# Mutating a minibinder against a bacterial nitric oxide synthase

The target was a protein from Spirochaetota annotated as a nitric oxide synthase, possibly a single domain of it.

Target sequence: MKVLIVYDSIFGNTEKVAFALRDAVPAPHEASAVQVSQFSPTMLAGVDLLVVGSPTRDFRPTPATTSLLKSLASDALASGIRTAAFDTRVSLADVNSKFLNFMVALFGYAANPIDKPLVKHGGTAVCQPTWFIVNDKEGPLKDGELDHAANWMGELLTSAT

The starting minibinder, 63 residues long: QNPPNLTREERKAALRIALELAREFKKKGDKEFAELIIKNLEFRAETSDDFDEEFIEELRELR

The site on the target combined a hydrophobic helical stretch, including F99, F102, M103, L106 and F107, with a more polar loop running from D58 to P61. The binder faced it with two helices and an N-terminal loop. All structures and binding outcomes here were computed, and none was measured. Each variant was made from the best design so far, called the parent.

## F25Y

When it came to F25Y, predicted binding stayed about where it was. F25, on the binder's first helix, rested against the target's F99, and tyrosine did the same. The ring apparently served equally well with or without a hydroxyl, and the parent was kept.

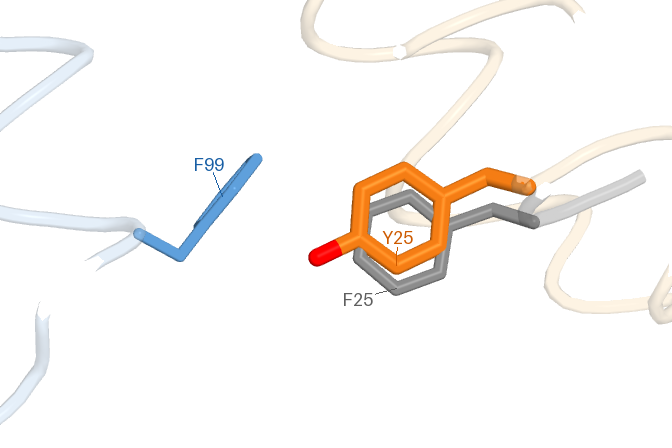
F25Y beside target F99, with the old side chain in gray, the new one in orange and the target in blue. These views use one predicted model apiece and draw its polar contacts as dashes; a bond that most other predictions lack is treated as absent in the text.

## L36N

Judged against the parent, the L36N variant's predicted hold on the target was looser. L36, on the binder's second helix, touched the target's D58, F59, F99 and M103, bridging loop and helix. The variant could not be placed reliably. Asparagine is close to leucine in size, but its polar amide probably suited these mostly greasy neighbors poorly.

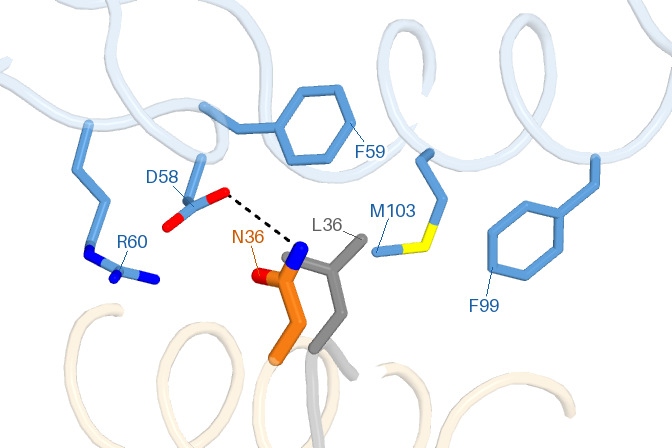
L36N among target D58, F59, R60, F99 and M103.

## P4E

Introducing P4E left the binder's predicted affinity about the same. The loop proline had leaned on the target's A105, whereas glutamate found no lasting partner. That small contact seemed dispensable, and the parent stayed unchanged.

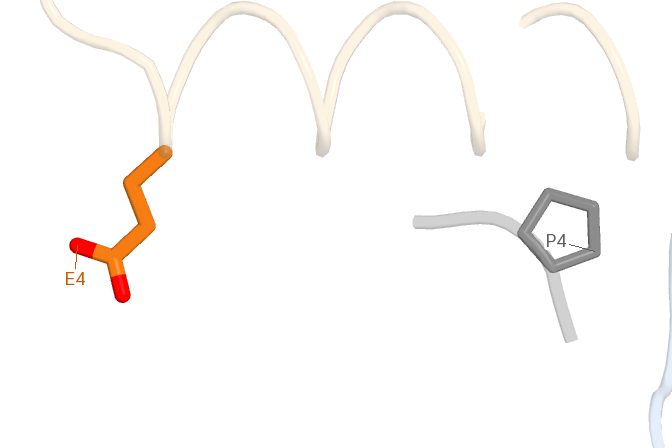
P4E, with the old binder laid onto the new pose and no target residue near enough to draw.

## F25V+F33V+F43M+E46I

With F25V+F33V+F43M+E46I, predicted binding got much worse. In the parent, F25 and F33 met the target's F99, F43 lay against its R60 and P113, and E46 formed a salt bridge with its K70. No dependable binding arrangement emerged. Three rings and a charge had gone at once, so no single loss could be blamed.

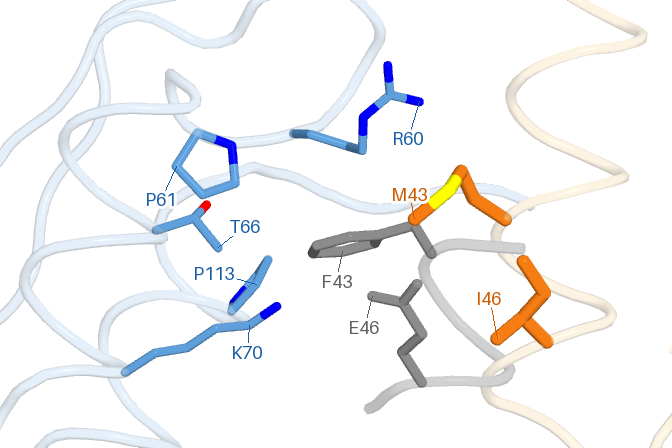
F43M and E46I with target R60, P61, T66, K70 and P113.

## L15Y+L36F

Compared with the parent, L15Y+L36F had a far looser modelled hold. Binder L15 had touched the target's L106, while L36 sat between the target's loop and helix. The variant's position was uncertain. Either aromatic ring might have crowded a space that fitted leucine.

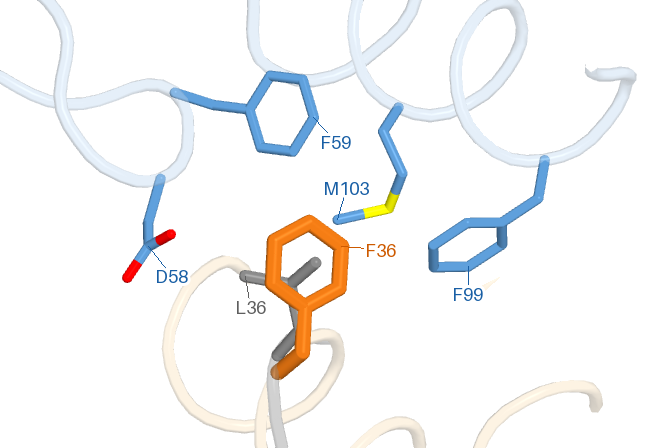
L36F with target D58, F59, F99 and M103, the variant laid onto the parent's pose.

## L41V

Introducing L41V lowered the predicted affinity. L41, on the binder's second helix, had rested on the target's F107. Valine is a carbon shorter and may have reached that ring less well, though the modelled complex was too uncertain to show this.

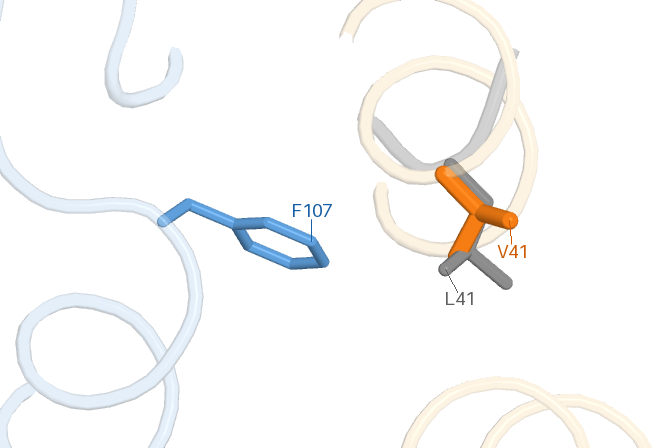
L41V beside target F107.

## P4E+I37V

When it came to P4E+I37V, predicted binding got better, and this variant became the parent. E4 again had no stable partner, while V37 kept isoleucine's contacts with the target's F99 and M103. Elsewhere, binder A14 reached target L106, and binder N40 gained a contact with target M103 as L36 lost one.

Since P4E alone had changed little, I37V was the likelier cause. Its smaller side chain may have let the helices settle differently against the target.

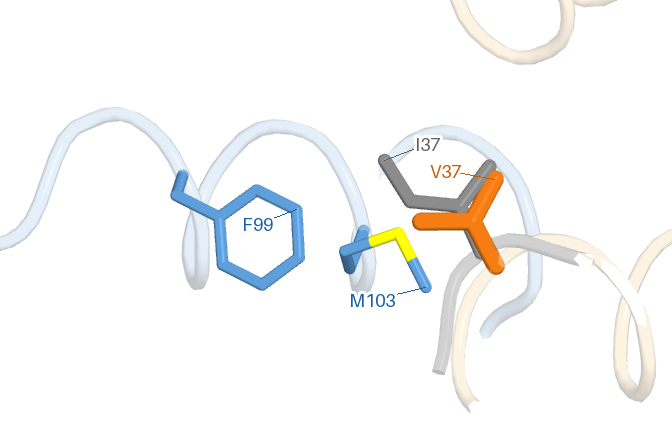
I37V with target F99 and M103.

## L36Y

Against the new parent, L36Y's predicted grip was far weaker. Leucine had been touching the target's D58, F59 and F99, and the tyrosine variant found no convincing placement. A bulky ring with a polar tip was probably too much for this junction.

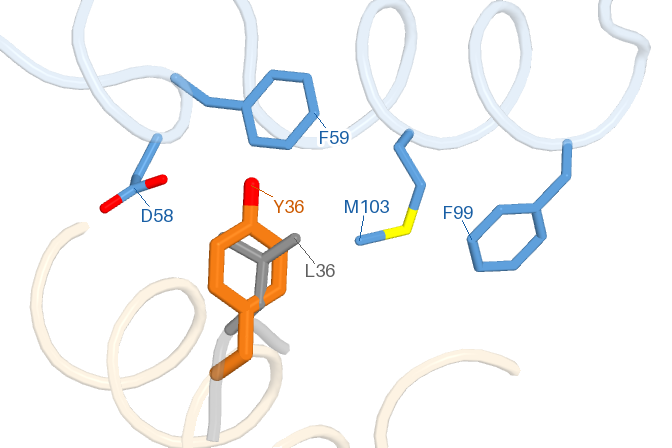
L36Y among target D58, F59, F99 and M103.

## N2G

Introducing N2G raised the predicted affinity, and the mutation was carried forward. N2 had no persistent target contact in the parent, while glycine grazed the target's V104, A105 and G108. Binder P3, L6 and A14 gained contacts with target F107, L106 and F102, respectively, although binder N40 lost one with target F59. Glycine permits backbone angles that other residues resist, which may have helped the loop lie against the hydrophobic patch.

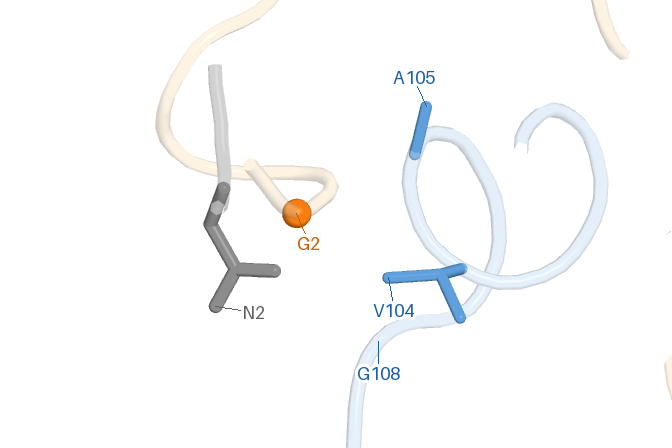
N2G near target V104, A105 and G108, with the old binder laid onto the new pose.

## E4I+I17V+N40D+R44T

For E4I+I17V+N40D+R44T, computed binding got much worse. In this parent, N40 hydrogen-bonded to the target's R60 and D58 backbone, R44 to its L106 backbone, and E4 to its N112. Binder I17 touched target F102.

The variant had no trustworthy structure in complex. Aspartate lacks asparagine's side-chain hydrogen bond donor and would put a negative charge near target D58, making N40D a plausible culprit, though its effect was not isolated.

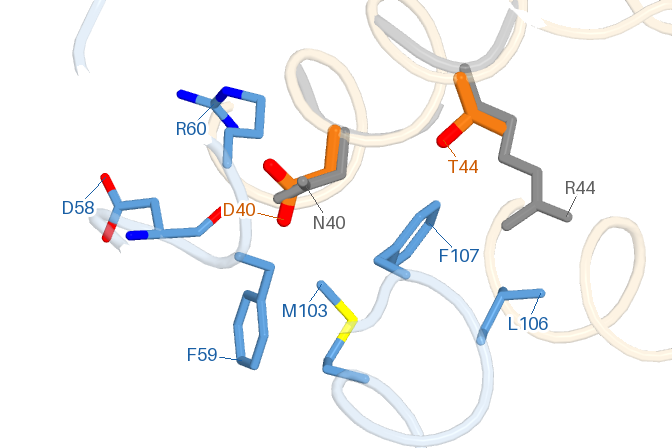
N40D and R44T with target D58, F59, R60, M103, L106 and F107, the variant laid onto the parent's pose.

## A14R+F43D

Judged against the parent, A14R+F43D had a far looser predicted hold. Binder A14 had faced the target's F102 and L106, and binder F43 its R60, P61 and P113. Where the variant would sit was unclear. Both mutations put charges where nonpolar side chains had been, and any attraction between aspartate and target R60 apparently failed to compensate.

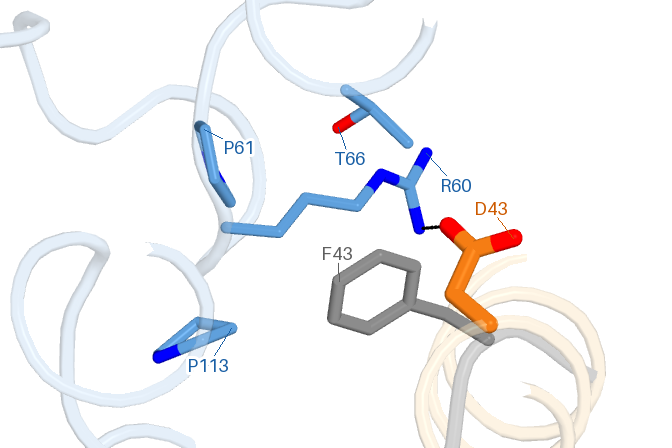
F43D with target R60, P61, T66 and P113.

## L15W+R44M

Introducing L15W+R44M sharply lowered the predicted affinity. Tryptophan kept leucine's contact with target L106 and added F107. Methionine still touched target F107 but lost arginine's hydrogen bond to the L106 backbone. Meanwhile, binder A14 and A18 parted from target F102, and binder L6 from target L106, though binder N40 regained target F59. The large indole may have propped the first helix away, or the missing bond may have mattered.

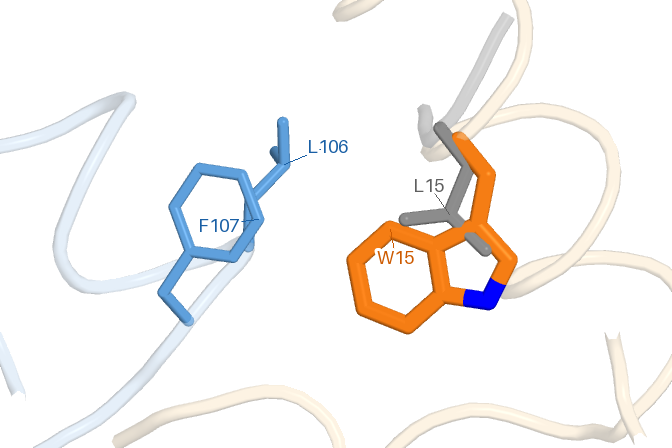
L15W beside target L106 and F107.

## L41A

When it came to L41A, predicted binding got much worse. Alanine only skimmed the target's F107, where leucine had made solid contact. Binder L6 also lost target L106, and binder A14 lost both F102 and L106. This suggested that L41 helped position other parts of the interface.

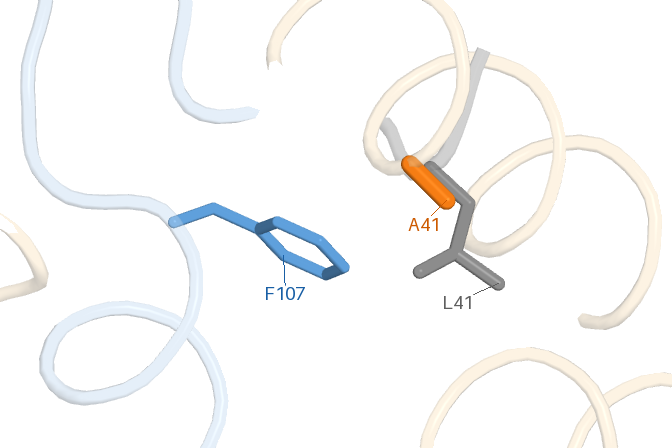
L41A beside target F107.

## L41I

Relative to the parent, L41I's modelled hold was far looser. Isoleucine still met the target's F107, yet binder L6 and A14 lost the same contacts as with alanine. Taken with the valine and alanine results, this pointed to leucine's shape: isoleucine is equally large but branches closer to the backbone.

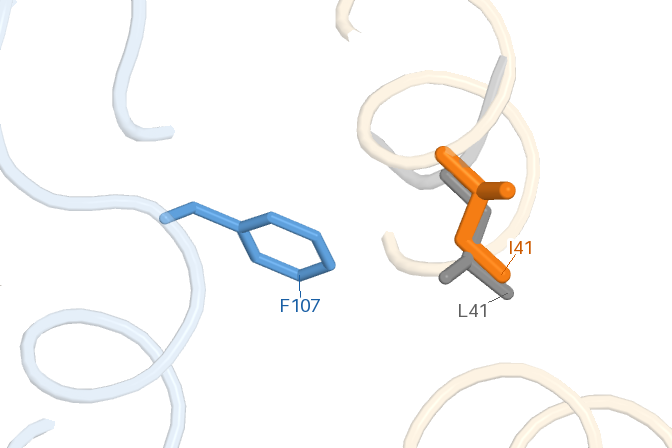
L41I beside target F107.

## G2F+A18W

Introducing G2F+A18W greatly reduced the expected affinity. Binder G2 had brushed the target's V104, A105 and G108, and binder A18 sat against its F102. No reliable complex emerged. Large rings may not have fitted at these close approaches, and replacing glycine could also have restricted the loop.

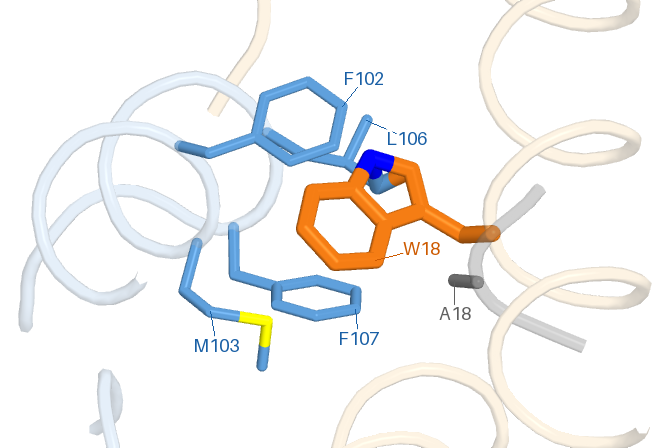
A18W with target F102, M103, L106 and F107.

## L36E

With L36E, predicted binding got much worse. Leucine had nestled among the target's D58, F59, F99 and M103, whereas the variant could not be positioned with confidence. Glutamate would probably bury a charge beside the already negative D58. Polar, aromatic and charged replacements had now all fared worse than leucine.

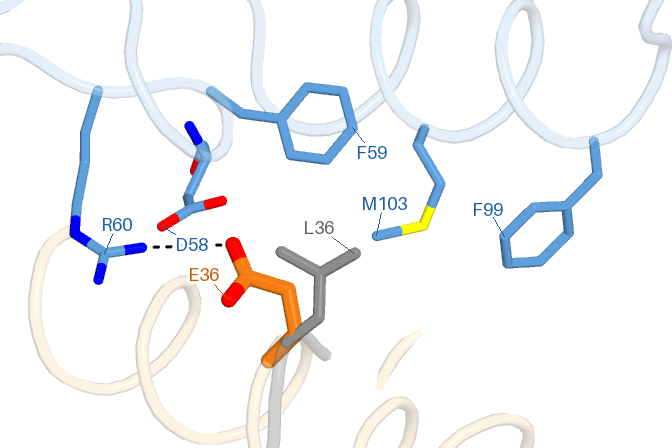
L36E among target D58, F59, R60, F99 and M103.

## P3N+N40Y

Judged against the parent, P3N+N40Y had a far weaker predicted grip. Binder P3 had lain against the target's L106 and F107. Binder N40 had hydrogen-bonded to the target's loop while touching its M103 and F107. The new contacts were uncertain, but tyrosine was unlikely to reproduce the compact amide's bonds, and losing proline may have loosened the binder's loop.

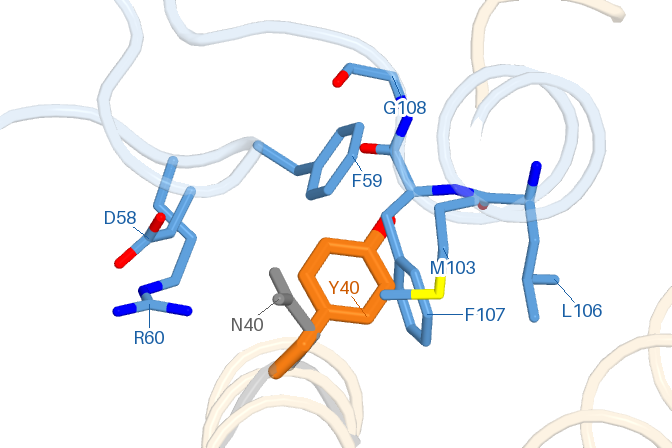
N40Y with target D58, F59, R60, M103, L106, F107 and G108, the variant laid onto the parent's pose.

## A14L

Introducing A14L raised the predicted affinity, giving a new parent. Leucine touched the same target residues as alanine, F102 and L106, while binder L6 lost its contact with L106. The list of partners alone did not explain the gain. Leucine plausibly covered more of the same hydrophobic surface.

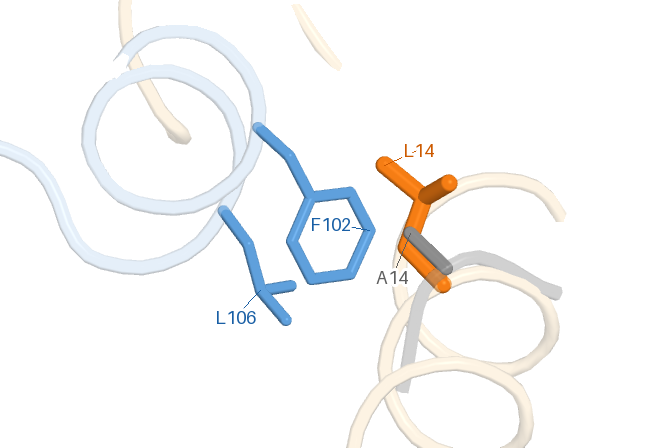
A14L with target F102 and L106.

## Q1N+I17V+F33N+R44K

When it came to Q1N+I17V+F33N+R44K, predicted binding got better, and all four mutations were kept. N1 brushed the target's A105 as well as V104, which glutamine had grazed, and V17 preserved the contact with target F102. F33 no longer had a steady partner in the parent, and N33 lightly touched target F99. K44 gave up arginine's hydrogen bond and only skimmed target L106 and F107, while binder L6 regained L106.

These contacts offered no clear explanation, and no mutation could be singled out. In this combination, at least, the arginine's bond was dispensable.

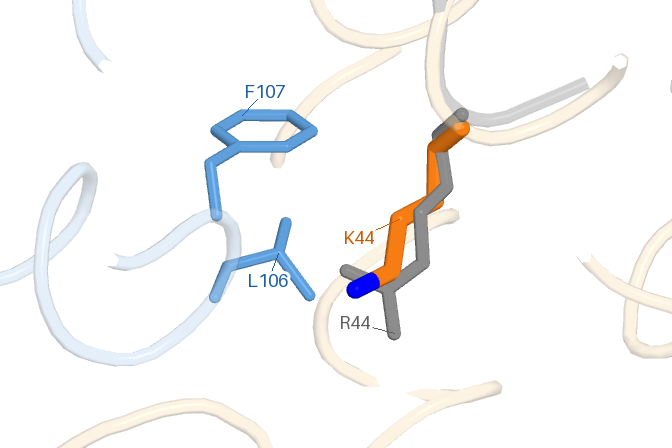
R44K beside target L106 and F107.

## The resulting design

The last variant was the best overall, with predicted binding far better than the start and a confidently modelled interface. It carried Q1N+N2G+P4E+A14L+I17V+F33N+I37V+R44K.

Final sequence: NGPENLTREERKALLRVALELAREFKKKGDKENAELVIKNLEFKAETSDDFDEEFIEELRELR

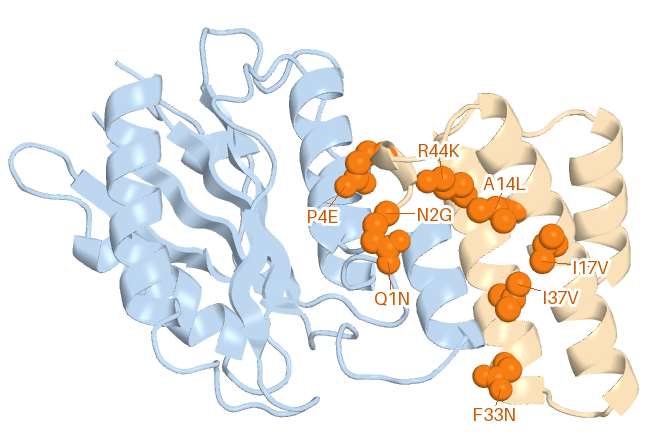
The final complex, with the target in pale blue, the binder in pale orange and side chains that differ from the start as orange spheres.

## What this target wanted from a binder

The predictions favored closely fitted hydrophobic side chains over the target's helical patch. The clearest preferences were for leucine at binder position 36, between target F59, F99 and M103, and at position 41, against target F107. Every replacement tried at either lowered predicted binding. Leucine also beat alanine at position 14, facing target F102 and L106, and valine appeared to suit position 37. Binder L15, V17, A18, L21 and an aromatic ring at 25 completed this face, while glycine at 2 seemed to help P3 join it.

At the site's more polar side, the best design retained binder N40 for hydrogen bonds to target D58 and R60, F43 against target R60, P61 and P113, and E46 paired with target K70. These three were changed only alongside other mutations, so their individual importance was less certain.

The predictions argued against polar or aromatic residues at binder position 36 and shorter or differently branched ones at 41. More tentatively, they disfavored large rings at 2, 15, 18 and 40 and charges at 14, 40 and 43. A hydrophobic side chain seemed to help only when its size and shape matched the space available.